Q: What surface of the DUF2188 domain-containing protein from Pseudomonas does this 81-residue minibinder cover?

Target: MSGNYPFVVHYRLHGQAHSVEVESASEAFTPSQARTHVESLHTSVNSSDITDISVSAGQQGGPSEPGHKQAS

Starting binder: MSRKEIIKIIKKRIERLMREAAKMPDAIFERQVLNNLWDRLERLEKEEISEAEFQKIVAKFYYILRNVAEELERRRRRRLS

This is the structural model for those sequences.
Amino acid sequence: MSGNYPFVVHYRLHGQAHSVEVESASEAFTPSQARTHVESLHTSVNSSDITDISVSAGQQGGPSEPGHKQAS
Amino acid sequence: MSRKEIIKIIKKRIERLMREAAKMPDAIFERQVLNNLWDRLERLEKEEISEAEFQKIVAKFYYILRNVAEELERRRRRRLS
Repeated sequence: MSGNYPFVVHYRLHGQAHSVEVESASEAFTPSQARTHVESLHTSVNSSDITDISVSAGQQGGPSEPGHKQAS
Repeated sequence: MSRKEIIKIIKKRIERLMREAAKMPDAIFERQVLNNLWDRLERLEKEEISEAEFQKIVAKFYYILRNVAEELERRRRRRLS
């Protein structure tokens, strides 16, 4: 089953919230993989400074148009 | 061992893992991590940082590379005919 699955990794760095989009061929993107990715982006920081790692599903295509007039 | 020698060793390990990942169409995550490390490593070669900071970054590289190698090995085992 090939394909790219988008994910968003949420984390805190020195108490500040961050997020990054990641792609994987697997539907199951683990917190361990997420940490590895985030640490590869921040090699100068201590691992303990990266906290609250979580993963959510990403969107494959952001909103391309405002869409239609809607009731809300 | 000099910084240039250490960086050269790490570059060779990254290149080996990149060649392994290139044979696996589904190793997208591993290729992304390896590219991040390669880009950082090229900047590291030009940086003026303390020896202590350099060694911390090197240790981080080895830790991350070990994780990538383990992920590639898991993919290889799943693709075994």

A: Binder helices 2 and 3 lie across the target helix bearing T36, E39 and S40, reaching the loop from H42 to N46 on one side and target E23 and F29 on the other. All structures and binding outcomes here are computed predictions, not measurements.

Q: The starting binder is the first incumbent, the design to beat. Its F29 packs against target F29, Q33 and T36, and its L37 against target S40. Is F29E+L37Y favourable?

A: No, it is predicted to be strongly unfavourable, with no reliable pose. Adding charge at one packing site and bulk at another could each be responsible.

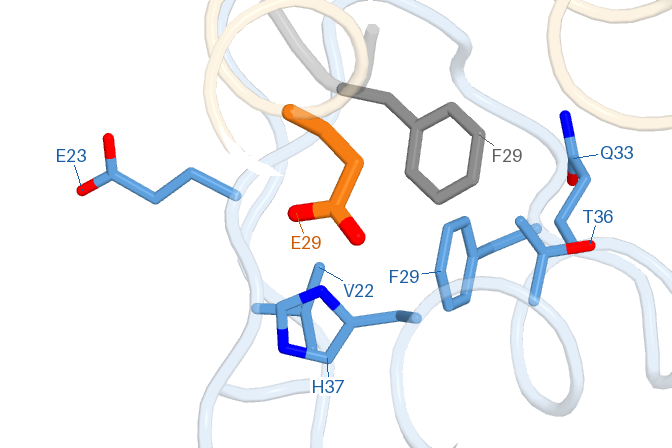
F29E near target F29, Q33 and T36, with the old side chain gray, the new one orange and target residues blue. Dashes in these pictures mark polar contacts in a single prediction; the discussion ignores those that don't recur across predictions.

Q: Binder Q32 grazes target V22, E23 and H37, while I64 rests on target E39 and S40. Is Q32K+I64K favourable or unfavourable?

A: Very unfavourable in the prediction, which finds no convincing complex. Lysine may be hard to bury where isoleucine sits, though either swap could be at fault.

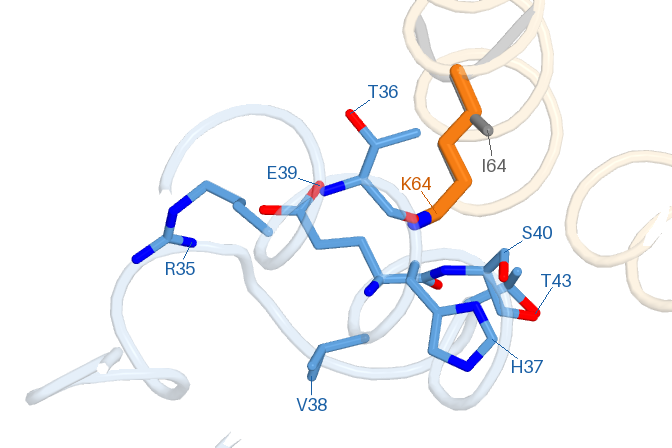
I64K overlaid on the incumbent's pose, near target E39 and S40.

Q: Binder loop residue D26 brushes target A25. Does D26K improve, impair or maintain binding?

A: It likely maintains predicted binding, so the incumbent stays. Lysine packs on target A25, while binder I57 loses target T43. Charge seems to matter little at this edge.

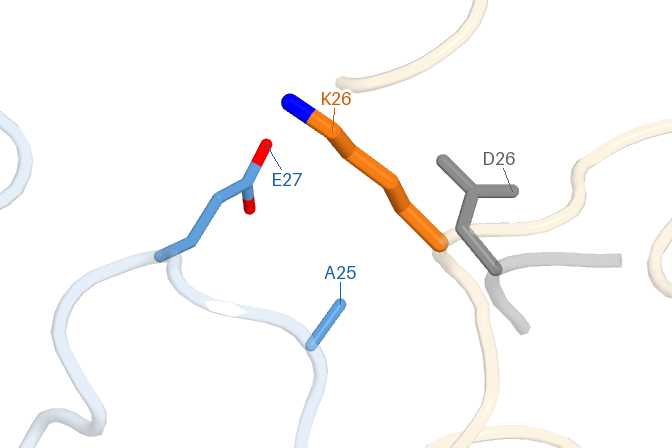
D26K beside target A25 and E27.

Q: Binder N36 hydrogen-bonds to target S40 and packs on it and L41; I57 touches target T43. What does N36Q+I57R do?

A: It leaves modelled binding about unchanged and is not kept. Glutamine retains the packing without the bond, and arginine meets target S44. Binder R40 trades its bonds to target T43 and S44 for one to the L41 backbone, so gains and losses may cancel.

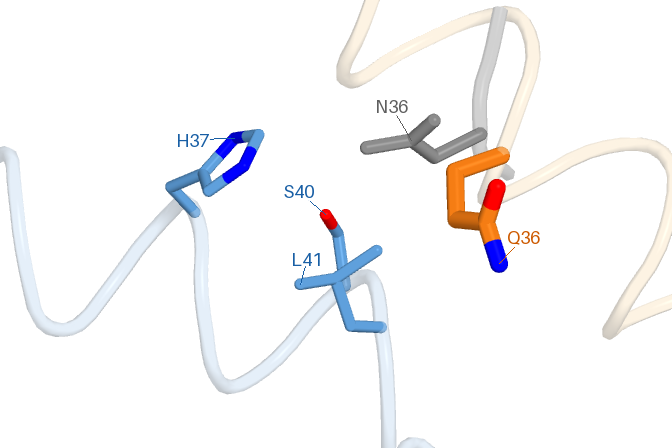
N36Q beside target H37, S40 and L41.

Q: Binder I28 lies against target E23, and F29 against target F29, Q33 and T36. Does I28V+F29S hold the target more firmly?

A: Yes, more firmly by prediction, and it becomes the incumbent. Valine reaches target N4 as well as E23, serine makes only glancing contact, and binder V33 gains target S40. Smaller side chains may let helix 2 settle better, but neither swap can take sole credit.

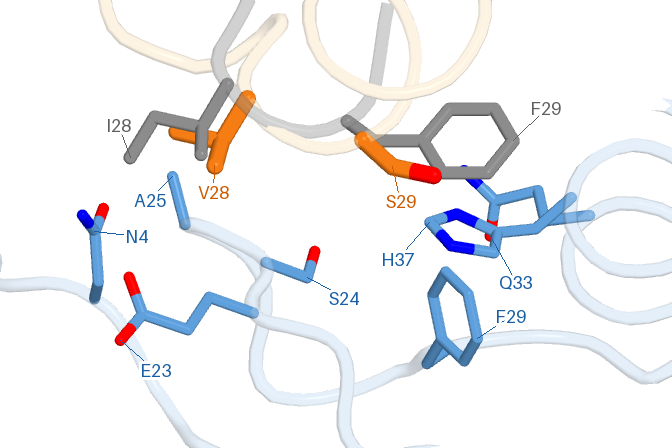
I28V+F29S near target N4, E23, F29 and H37.

Q: Binder K60 forms a salt bridge with target E39, bonds to the V45 backbone and packs on T43. I64 covers target E39 and S40. Is K60V+I64N favourable?

A: No, the computed result is far worse, without a dependable pose. Valine's side chain cannot make lysine's polar contacts, and asparagine offers less nonpolar surface than isoleucine; both could matter.

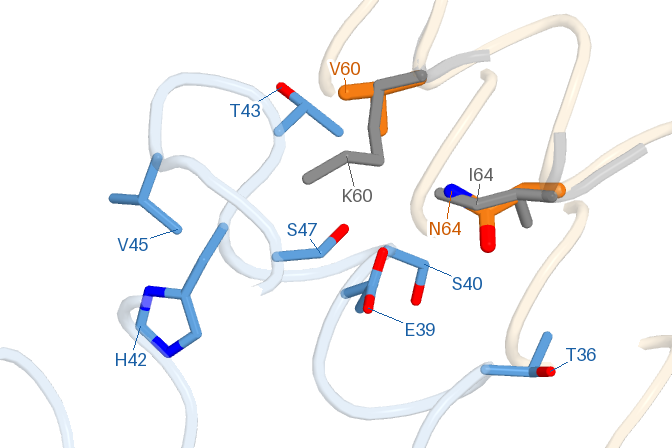
K60V+I64N overlaid on the incumbent's pose, near target E39, S40 and V45.

Q: Take that same lysine with binder V68, which skims target T36. Is K60N+V68F favourable or unfavourable?

A: Neither; it looks neutral in the model, and the incumbent stands. Asparagine bonds to the backbone of target T43 and V45, and phenylalanine packs on target T36, though binder N67 loses its bond there. The salt bridge appears dispensable in this pairing, perhaps because backbone bonding persists.

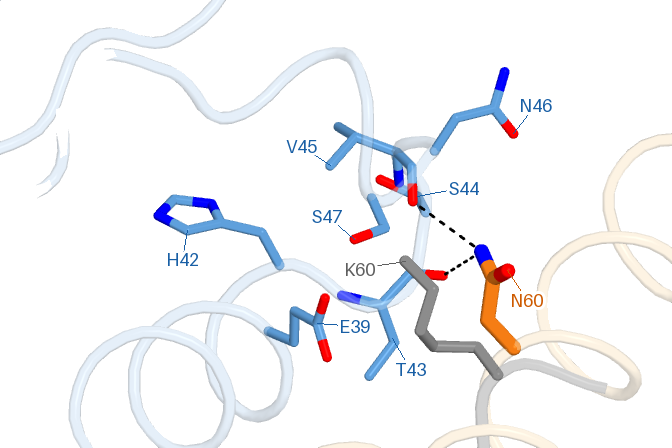
K60N near target E39, T43 and V45.

Q: Binder S29 lightly touches target E23, F29 and H37, and Q32 now packs on target H37. What is your estimate for S29N+Q32V?

A: It likely improves binding, by a large predicted margin, and both swaps carry forward. Asparagine packs on target F29 and hydrogen-bonds to H37, while valine keeps the H37 packing. Together they plausibly suit histidine, whose ring offers both a flat face and bonding nitrogens.

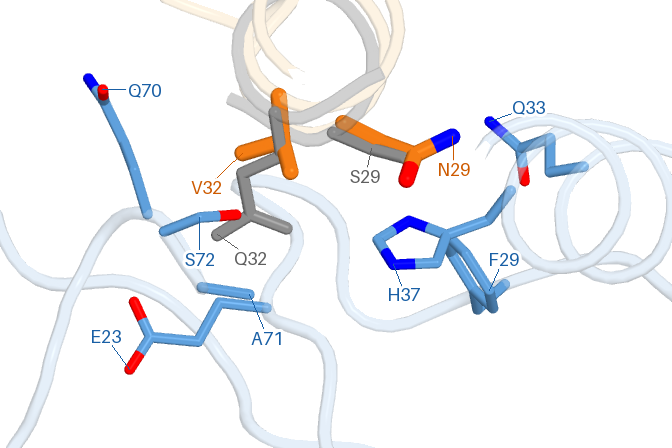
S29N+Q32V near target F29 and H37.

Q: Binder L37 sits against target S40. What does L37N alone do?

A: It sharply impairs predicted binding. Asparagine scarcely reaches target S40 and T43, and binder F61 loses T43. Although these target residues are polar, they seem to need close nonpolar cover here.

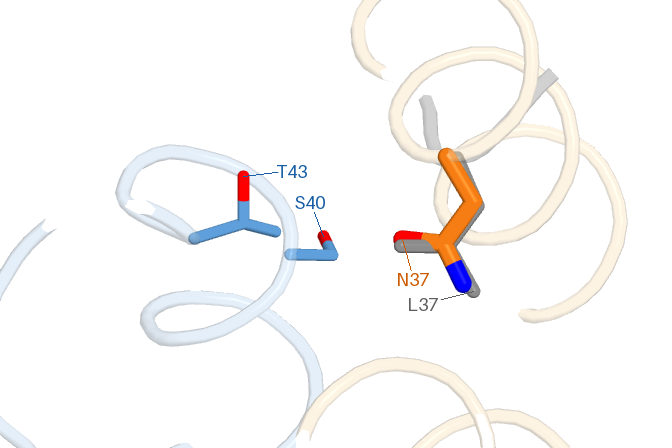
L37N beside target S40 and T43.

Q: Binder D26 grazes target A25, and R40 bonds to target T43 and S44. Does D26Q+R40M bind more firmly?

A: No, less firmly, according to the model. Glutamine packs on target A25 and methionine on target L41 and T43, but arginine's hydrogen bonds are gone. That loss is a plausible cause, though the swaps are not separated.

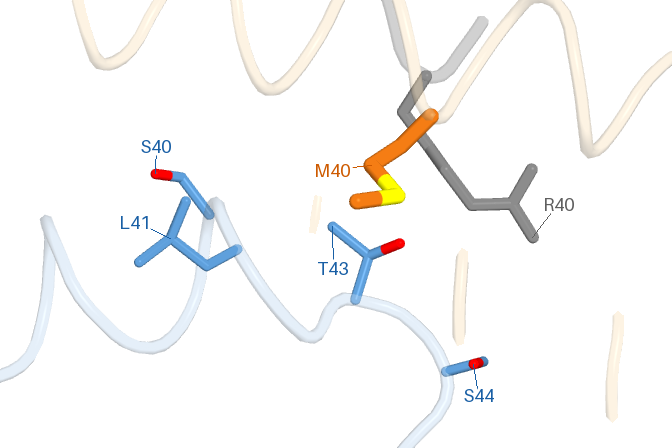
R40M near target L41, T43 and S44.

Q: Binder R31 has no lasting contact with the target. Is R31T favourable?

A: No, it is predicted to be unfavourable. Threonine makes no steady contact either, so contacts do not explain this. Its branched side chain may suit helix 2 less well.

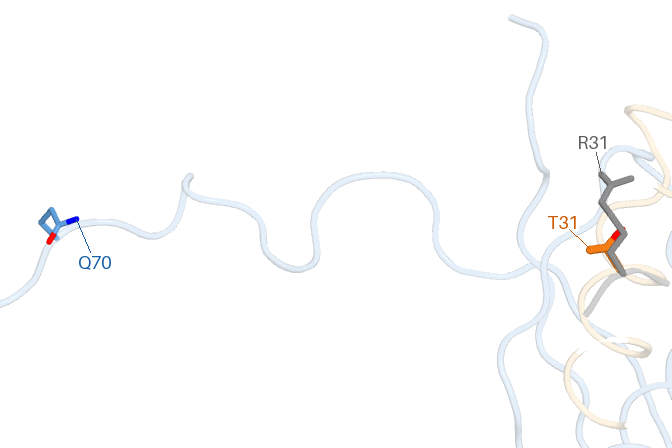
R31T with target Q70.

Q: Binder E30 just reaches target Q33. Is E30Y favourable or unfavourable?

A: Markedly unfavourable, as computed. Tyrosine bonds to target Q33, but binder N29 loses its bond to target H37, and V28 and R40 lose packing. The large ring may shift the binder at its neighbours' expense.

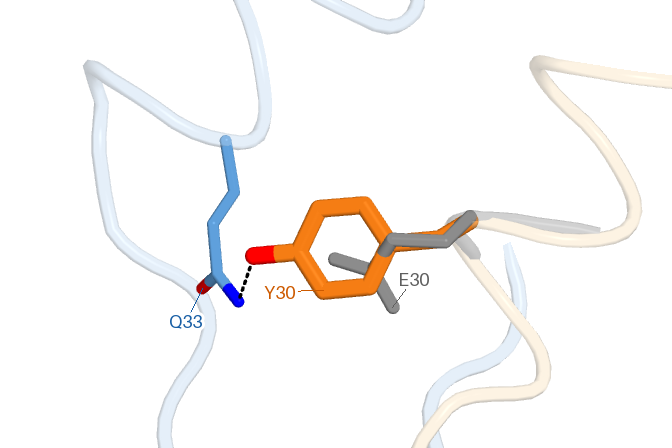
E30Y beside target Q33.

Q: Binder R40 packs on target T43 and bonds to it and S44. Does R40N improve, impair or maintain binding?

A: It likely improves predicted binding and becomes the incumbent. Asparagine keeps the T43 packing and bonds to the target S40 backbone. Binder I57 gains target S44, and K60 bonds to the target H42 backbone. A short polar group may fit more snugly than arginine while supplying a bond that methionine cannot.

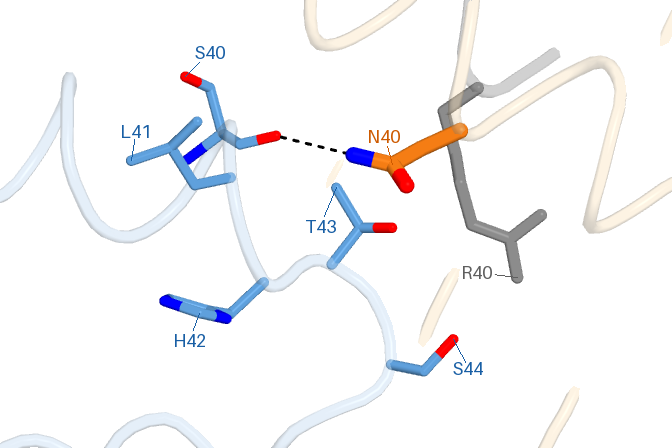
R40N near target S40, T43 and S44.

Q: Binder K60 now engages target E39, T43 and the backbone of H42 and V45. What does K60L do?

A: It severely impairs modelled binding, leaving no trustworthy pose. This single swap suggests that the site needs a hydrogen-bond donor, which lysine and asparagine provide and leucine and valine do not.

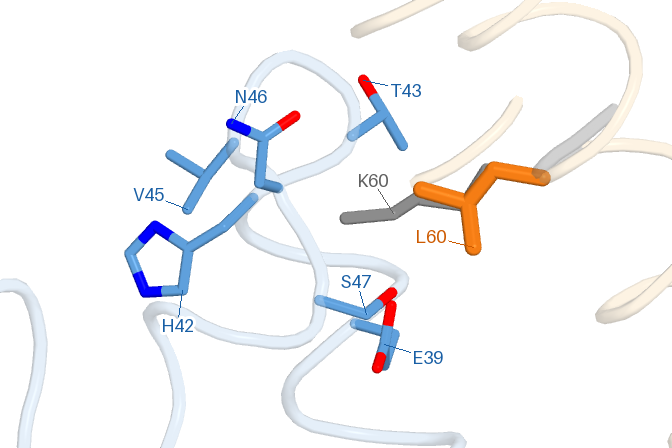
K60L overlaid on the incumbent's pose, near target E39, H42 and V45.

Q: Binder K56 hydrogen-bonds to target N46. Does K56R bind more firmly?

A: No, about as firmly in the prediction, so lysine stays. Arginine packs on target N46 and bonds to the S44 backbone, apparently an even trade.

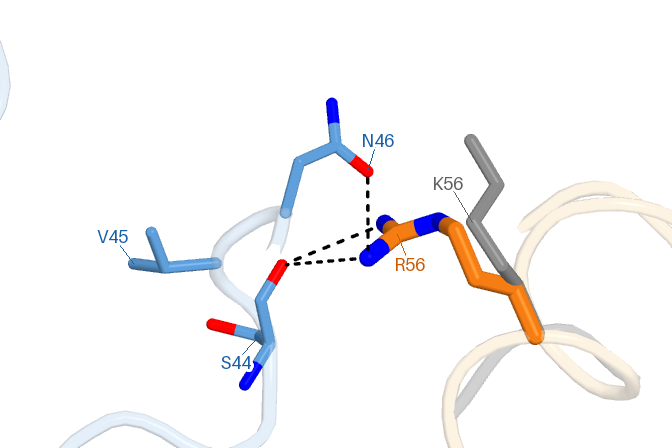
K56R beside target S44, V45 and N46.

Q: Return to binder L37, against target S40. Is L37M favourable?

A: No, it is expected to weaken binding. Methionine packs on target S40 and T43, but binder V33 loses S40. Leucine's branched shape probably matters along with its nonpolar character.

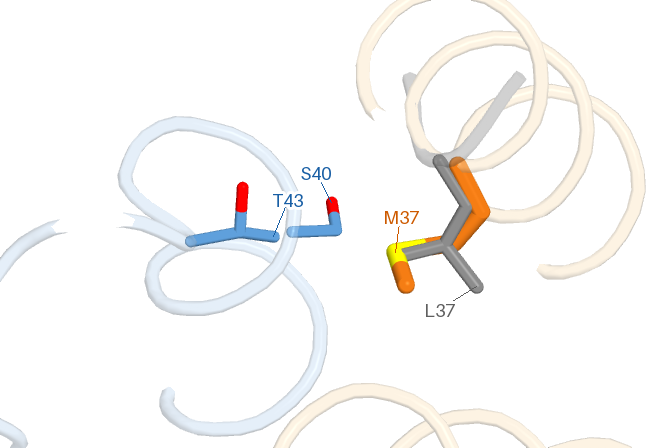
L37M beside target S40 and T43.

Q: Binder L37 and I64 both touch target S40, with I64 also on E39. Is L37A+I64L favourable or unfavourable?

A: Strongly unfavourable by prediction. Alanine hardly touches target S40, and the new leucine packs on target T36 and S40 instead of E39. A gap at binder position 37 would fit the earlier results, but I64L may contribute.

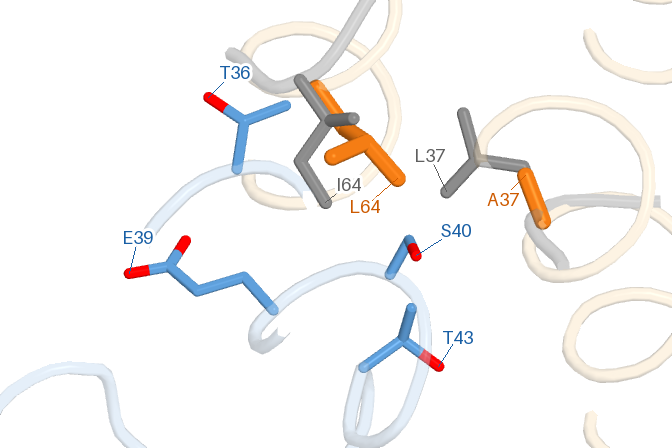
L37A+I64L near target T36, E39, S40 and T43.

Q: Binder N67 bonds to target T36, and K60 to target E39 and the adjoining loop. What is your estimate for K60L+N67F?

A: It likely impairs binding greatly, with no credible pose predicted. K60L alone does the same, so this shows only that phenylalanine does not rescue it.

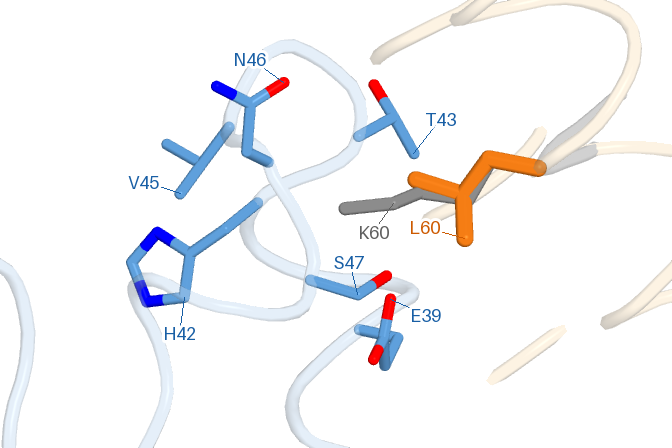
K60L overlaid on the incumbent's pose, near target E39, T43 and V45.

Q: Binder V32 packs on target H37, and K60 pairs with target E39. What does V32I+K60E do?

A: It heavily impairs computed binding, and no pose is convincing. Glutamate would bring negative charge to target E39 and nearby backbone oxygens, making it the likelier cause, though V32I is not isolated.

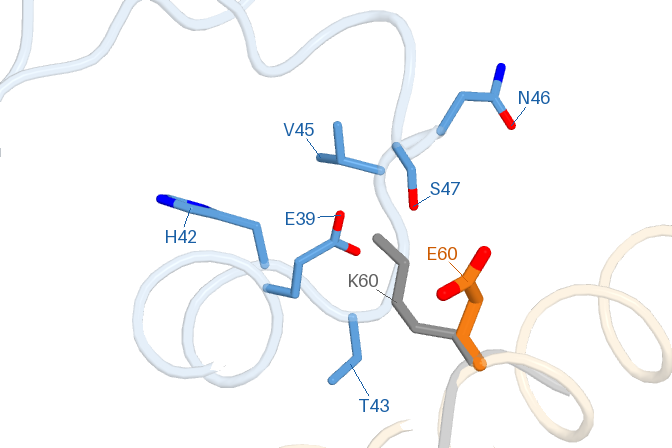
K60E overlaid on the incumbent's pose, near target E39, H42 and V45.

Q: Which design is best overall?

A: The one carrying I28V+F29N+Q32V+R40N. It has a confidently modelled interface and far better predicted binding than the start.

Final binder: MSRKEIIKIIKKRIERLMREAAKMPDAVNERVVLNNLWDNLERLEKEEISEAEFQKIVAKFYYILRNVAEELERRRRRRLS

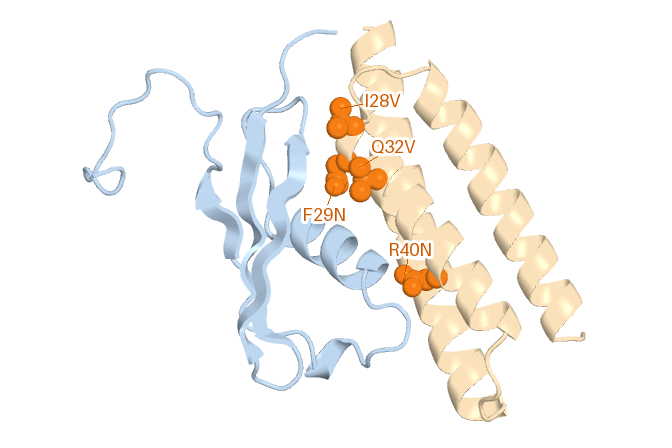
The final complex, with the target pale blue, the binder pale orange and side chains that differ from the start as orange spheres.

Q: What does this target want from a binder?

A: On binder helix 2, the predictions favour compact side chains: V28 against target E23, N29 and V32 around target H37, and N40 bonding to the target S40 backbone. Binder V33, N36 and L37 also cover target S40, with leucine preferred at 37.

On helix 3, they favour a hydrogen-bond donor at binder position 60, facing target E39 and the loop backbone; lysine serves, and asparagine is tolerated alongside V68F. Binder I57, F61 and I64 supply nonpolar packing, while K56 and N67 bond to target N46 and T36.

They argue against nonpolar or acidic residues at binder position 60, shrinking or polarizing 37, tyrosine at 30 and threonine at 31. Replacing I64 also looks risky, although that evidence comes only from paired swaps.